Student: The target is a Kazachstania protein resembling yeast SLM4, a component of the EGO complex: MIHGGYIEDLLHQTLKPITIDSQQLQIQSAVLLSIKNGSVLSYSTNLDLVDITNSNNNETSLKMMTLLCKDKWDENENDDPEPHYIFKFNSFETKIYNYEIENLHACITQIPNSDLLLLLTADPIFPYGLLTLKMKYLLKSCNSLINYKLNSNE

The starting design is a 64-residue minibinder: LEKLEIDEEVLKNLFKEYYRRYRRKGGLSKEEARKKAAEKVKKMIKEYTEQFEEEVAEEEAAQQ

This is the structural model for those sequences.
Amino acid sequence: MIHGGYIEDLLHQTLKPITIDSQQLQIQSAVLLSIKNGSVLSYSTNLDLVDITNSNNNETSLKMMTLLCKDKWDENENDDPEPHYIFKFNSFETKIYNYEIENLHACITQIPNSDLLLLLTADPIFPYGLLTLKMKYLLKSCNSLINYKLNSNE
Amino acid sequence: LEKLEIDEEVLKNLFKEYYRRYRRKGGLSKEEARKKAAEKVKKMIKEYTEQFEEEVAEEEAAQQ
């Protein structure tokens, strides 16, 4: 089905910090999820580095955030769309949405003509425009997943 | 591997984000905030692109 090691490596590379004016900007989490039900198919995260105040299960927190973003995706596609960016590549196009959820910047998109969504979350200091640029490159790196359909095992 | 193009809409949104930060947090005049936001976005894009291209070049070399 999906080559888990390859995708996990792409998600991990997306988390690599960038340095602007001697300040490191870092994405908190990168997630591949099912457009059908929001289940997490693969992820990479820096949550262990930022969650020091509570004994929260980082995987559970990531799954909850993913479901909140999936709900926003469904909302935008069905009823009340927020402003979005249309990204065109290789004769495909997809919508990239940015919004604030639970004091995080979130960026979500569908891999074109697939059953897959990509999600990036970051601290609010990370500008939405830069988050969109990270998503554009990640989408180009996921070219093999264009048209990918999930079967009954998700 | 292909390089990510940085289109005008992304640049406009980055500018708007930093313009608002300089106006709201910094208290700068409209002209000062506009100038600082343009400079910040230009530098950010340059530095991000350089780091991004270095990473892509490293990946291509490793696959050769």
């Amino acid at each position: 089905m999906i080559h888990g090691g390859y995708i996990e490596d792409l998600l991990h590379q997306t988390l690599k910090p960038i340095t602007i004016d001697s300040q490191q900007l870092q994405i908190q989490s990168a997630v591949l999820l099912s457009i059908k039900n929001g289940s997490v198919l693969s992820y990479s995260t820096n949550l262990d580095l930022v969650d020091i105040t509570n004994s929260n299960n980082n995987e559970t927190s990531l799954k909850m955030m993913t479901l909140l973003c999936k709900d926003k995706w469904d909302e935008n596609e069905n009823d009340d769309p927020e402003p979005h960016y249309i990204f065109k590549f290789n004769s495909f196009e997809t919508k990239i949405y940015n919004y604030e959820i639970e004091n995080l910047h979130a960026c979500i998109t569908q891999i074109p003509n697939s059953d897959l969504l990509l999600l990036l979350t970051a601290d609010p200091i990370f500008p939405y425009g830069l988050l969109t640029l990270k998503m554009k490159y990640l989408l180009k790196s996921c070219n093999s997943l264009i048209n990918y359909k999930l079967n009954s095992n998700e | 591997l292909e390089k990510l193009e940085i289109d005008e809409e992304v640049l406009k949104n980055l500018f708007k984000e930093y313009y608002r930060r300089y106006r709201r947090k910094g208290g700068l005049s409209k002209e000062e905030a506009r100038k600082k936001a343009a400079e910040k976005v230009k530098k950010m894009i340059k530095e991000y692109t350089e780091q991004f291209e270095e990473e892509v070049a490293e990946e291509e070399a490793a696959q050769q």

Where do they meet?

Tutor: The binder's two helices lie against the target helix running through G129, L133 and Y137. Helix 1 also reaches target Y85 and the P127 loop, while helix 2 reaches target I18 through D21. All structures and outcomes here are computed predictions, plausible but untested by experiment.

Student: Binder L14, in helix 1, rests against target P127 and G129. What does L14Y do?

Tutor: It severely underperforms the starting design in silico, and the variant has no reliable placement. Tyrosine's large, polar-tipped ring probably cannot fit so close to the target backbone.

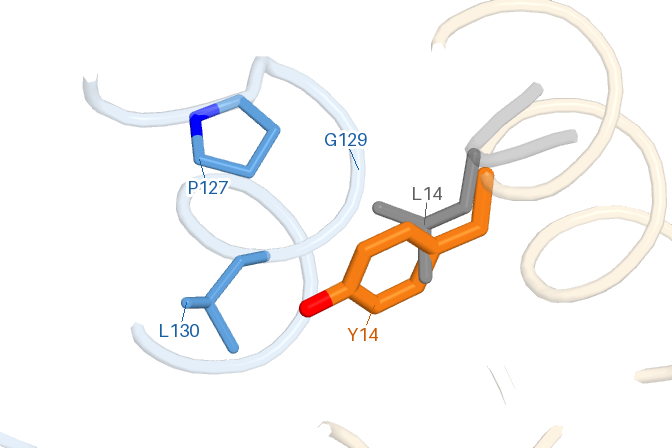
L14Y beside target P127, G129 and L130, with the old side chain gray, the new one orange and target residues blue. In every panel, a dashed line is a polar contact in that particular model; the text goes by what most predictions agree on, which may be fewer bonds.

Student: Binder K43, in helix 2, forms a salt bridge with target D21. What about K43E?

Tutor: The predicted effect is negative. Glutamate puts like charge beside D21, probably turning attraction into repulsion. Binder M44 and E55 also lose their respective contacts with target P127 and K16.

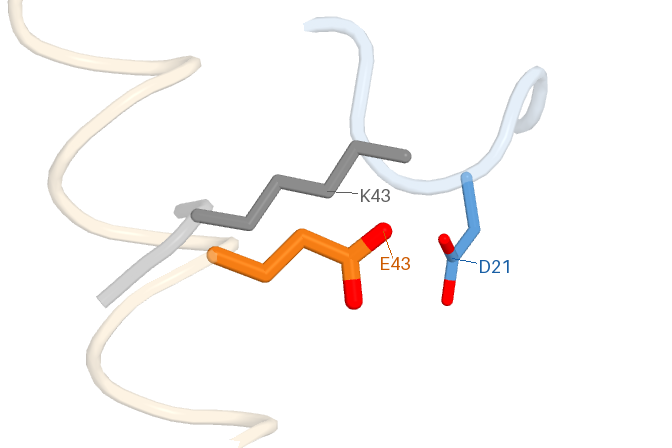
K43E beside target D21.

Student: Farther along helix 2, E59 only grazes target Q13 and Y137. And E59T?

Tutor: The modelled interface is essentially unchanged. Threonine makes no lasting contact, suggesting that this position contributes little.

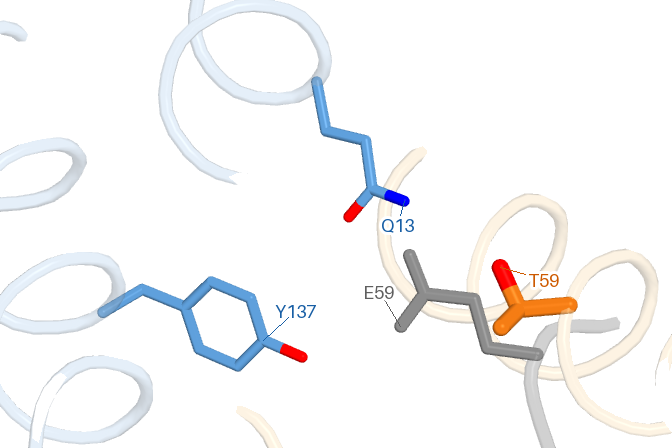
E59T with target Q13 and Y137.

Student: V10, in helix 1, sits against target Y85 and L133. How does V10I fare?

Tutor: It outperforms the starting design in silico and becomes the incumbent, on which further mutations are made. Isoleucine keeps both contacts and reaches target K136, although binder E55 loses touch with target K16. The extra methyl group probably fills spare room.

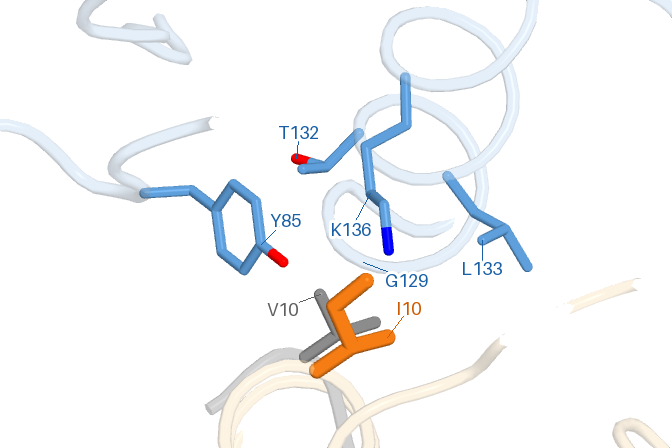
V10I among target Y85, L133 and K136.

Student: Its neighbor E9 leans on target Y85. What if E9K reverses the charge?

Tutor: The predicted effect is neutral, so E9 stays. Lysine also leans on Y85, suggesting that this contact is indifferent to charge.

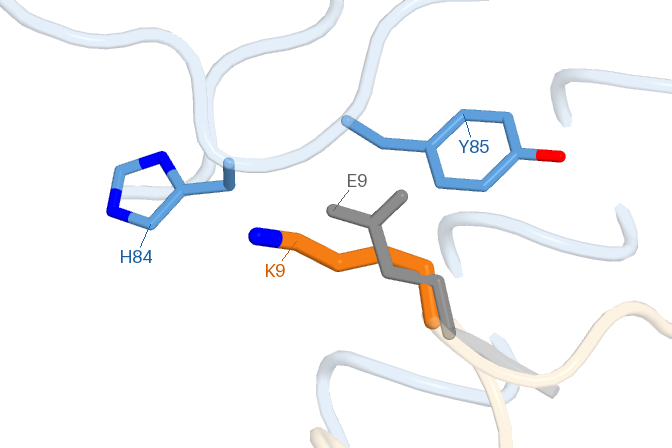
E9K beside target H84 and Y85.

Student: Back at binder L14, against target P127 and G129, what does L14M do?

Tutor: The modelled interface deteriorates. Methionine touches target G129 and L130 but lets go of P127. Its flexible, unbranched chain may fit less snugly than leucine.

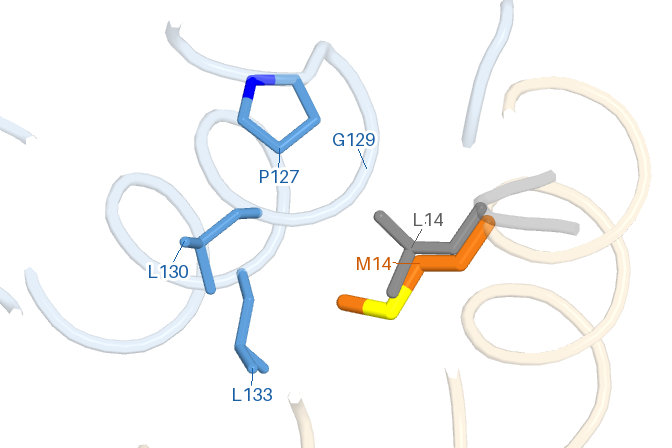
L14M with target P127, G129 and L130.

Student: And L14F, replacing that same leucine with a ring?

Tutor: It underperforms the incumbent in silico. Phenylalanine keeps target P127 and G129 and adds L130, so the contacts alone don't explain the loss. Together with tyrosine and methionine, it suggests that leucine's particular size and shape matter.

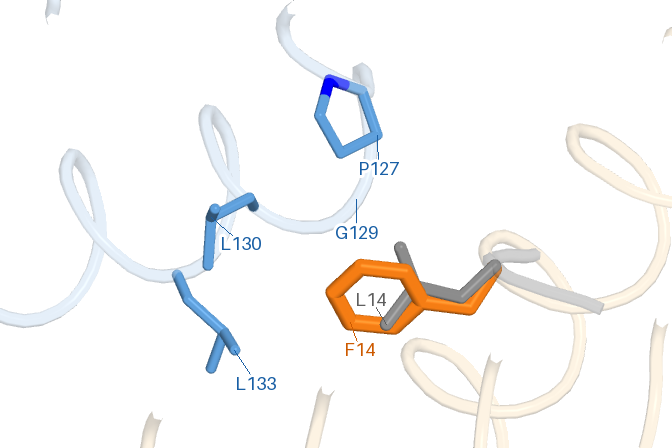
L14F with target P127, G129 and L130.

Student: Y48, in helix 2, covers target I18, L130 and L133. What happens with Y48I?

Tutor: It roughly ties the incumbent in silico, so Y48 stays. Isoleucine retains I18 and L133 and trades L130 for target K134. Binder Q51 gains hydrogen bonds to target P17 and K134, and binder I10 reaches target T132, while binder K43 and E47 lose some contact with target D21. These shifts may cancel out.

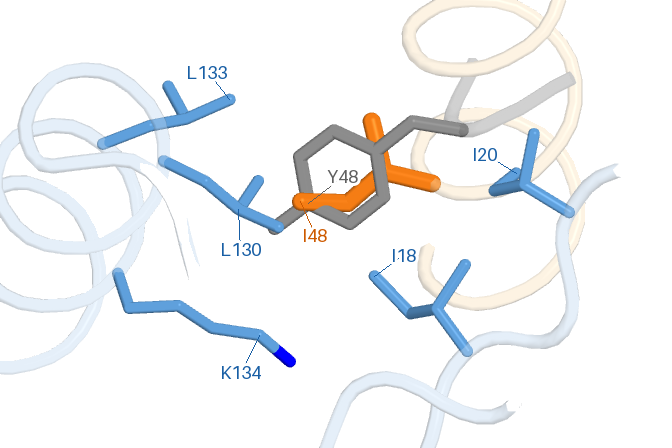
Y48I among target I18, L130, L133 and K134.

Student: E17, in helix 1, lies against target P127 and Y128 and hydrogen-bonds to the backbone of Y128 and G129. What about E17L?

Tutor: That is predicted to destabilize the complex greatly, leaving no trustworthy binding arrangement. Glutamate probably caps the start of the target helix, where exposed backbone NH groups welcome a negatively charged acceptor. Leucine's side chain cannot do that.

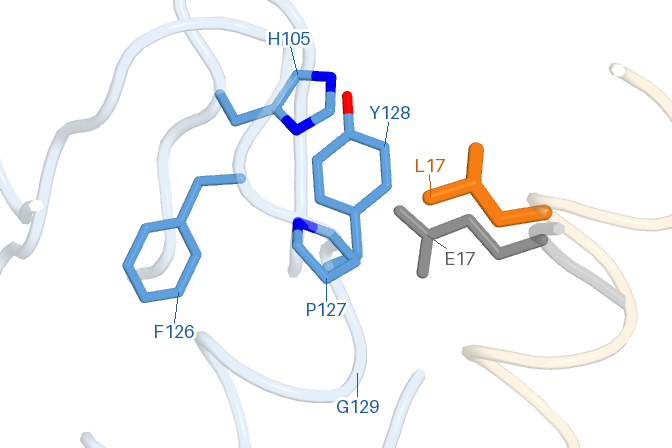
E17L, overlaid on the earlier design's pose, with target P127, Y128 and G129.

Student: How about E17R, putting arginine by that same stretch of backbone?

Tutor: The predicted effect is strongly negative, again without a dependable placement. Arginine is positive and donates hydrogen bonds, so polarity alone appears insufficient where the target needs an acceptor.

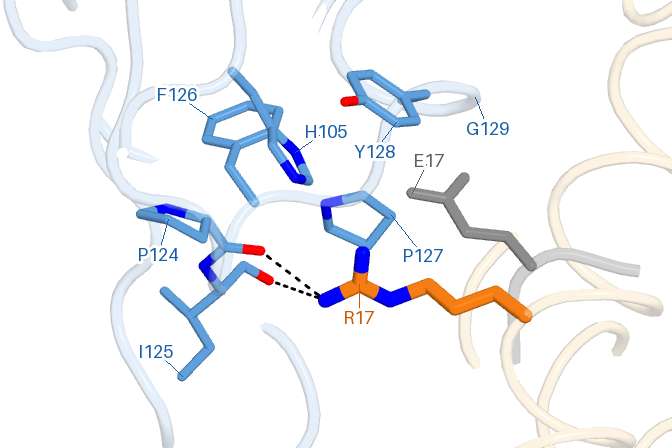
E17R near target P127, Y128 and G129.

Student: F52, in helix 2, contacts target Y137. What comes of F52W?

Tutor: The modelled interface improves, and this variant becomes the incumbent, carrying V10I along. Tryptophan has the same partner, so no new contact explains the gain, but its broader ring may cover Y137 more fully.

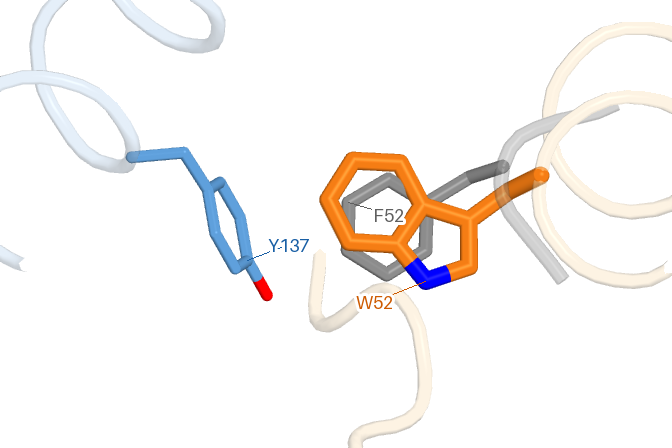
F52W beside target Y137.

Student: N13, in helix 1, hydrogen-bonds to the backbone of target H84. What does N13M do?

Tutor: It is predicted to stabilize the complex and joins the incumbent. Methionine gives up that bond and settles against target G129 and T132. Nonpolar packing on the helix is plausibly worth more than a hydrogen bond that water could also supply.

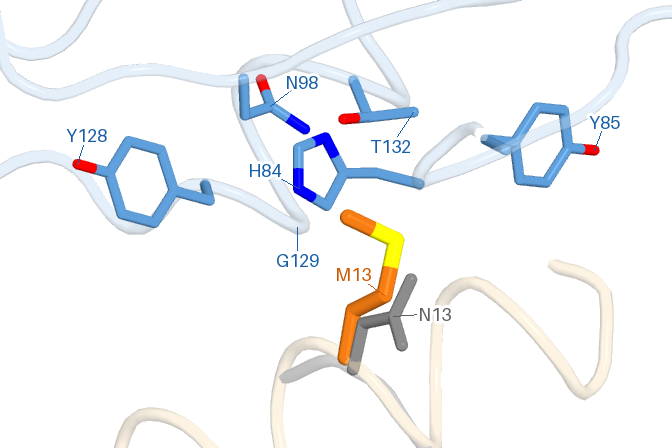
N13M with target H84, G129 and T132.

Student: L1, in the binder's opening loop, has no persistent target contact. And L1N?

Tutor: The prediction hardly moves, and L1 stays. Asparagine finds no steady partner either, probably because this tip lies away from the interface.

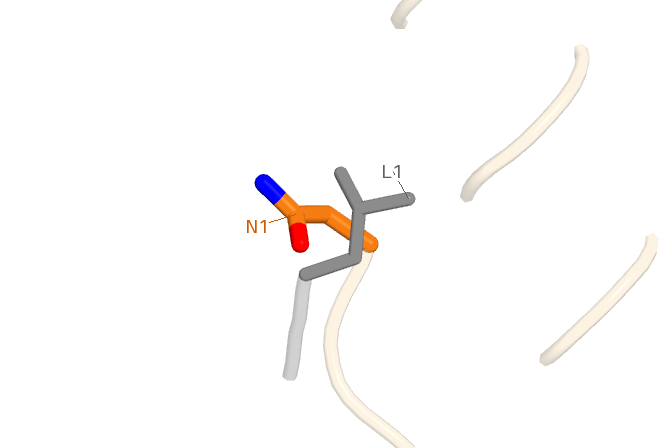
L1N, with no target residue near enough to draw.

Student: A57, in helix 2, also lacks a steady target partner. What about A57E?

Tutor: It performs like the incumbent in silico and is not kept. The glutamate doesn't engage the target, so its charge presumably has little to act on.

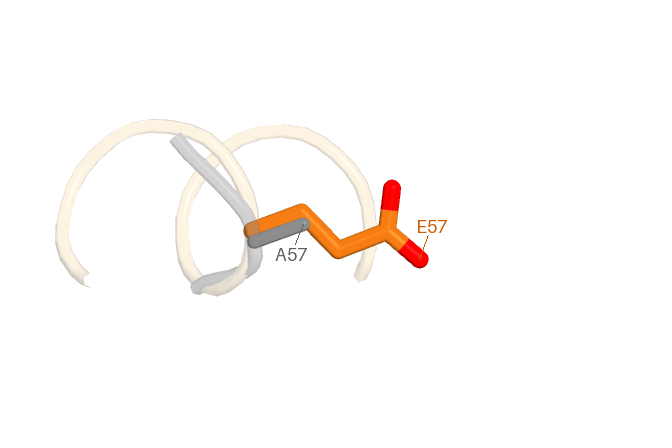
A57E, with no target residue within drawing range.

Student: Returning to binder E9, against target Y85, how does E9T do?

Tutor: The predicted effect is negligible, and E9 remains. Threonine touches Y85 just as glutamate and lysine do, which suggests tolerance of both length and charge.

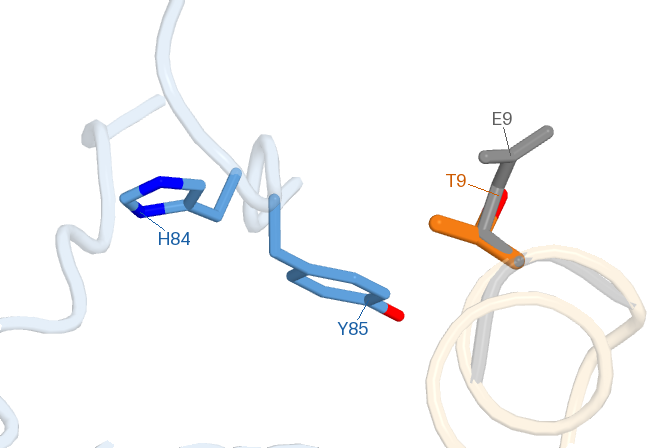
E9T beside target H84 and Y85.

Student: E5, in the opening loop, hydrogen-bonds through its backbone to target K136 and Y137. What does E5Y change?

Tutor: The modelled interface holds about level, so the mutation is left out. Tyrosine keeps the bond to Y137 but loses the one to K136. Because these bonds use the binder's backbone, the side chain may matter little.

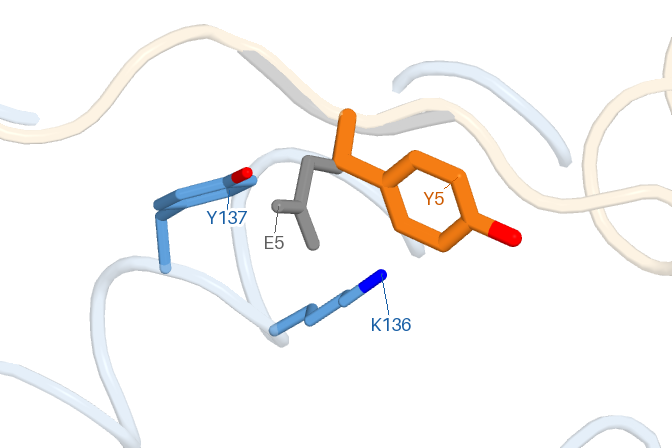
E5Y with target K136 and Y137.

Student: Which design comes out best overall?

Tutor: The one carrying V10I, N13M and F52W, which far outperforms the start in silico and has a confidently predicted interface: LEKLEIDEEILKMLFKEYYRRYRRKGGLSKEEARKKAAEKVKKMIKEYTEQWEEEVAEEEAAQQ

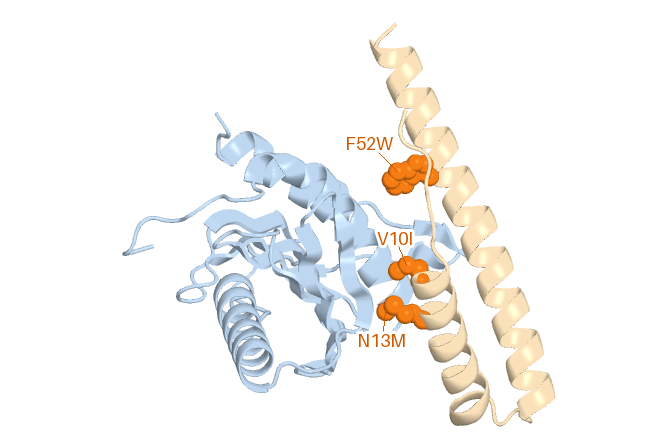
The whole final complex, with the target pale blue, the binder pale orange and the side chains of V10I, N13M and F52W as orange spheres.

Student: So what does this target want from a binder?

Tutor: The predictions favor glutamate at binder position 17, meeting the backbone of target Y128 and G129. Nearby, they favor well-fitted nonpolar side chains along the target helix: isoleucine at 10, methionine at 13 and leucine at 14. On helix 2, they prefer tryptophan at 52 against target Y137 and a positive lysine at 43 facing target D21. Position 48 covers target I18 and L133 with either tyrosine or isoleucine.

The mutations tried at binder positions 1, 5, 9, 57 and 59 make little difference. The predictions argue against negative charge at 43, against methionine or aromatic rings at 14, especially tyrosine, and against losing the hydrogen-bond acceptor at 17.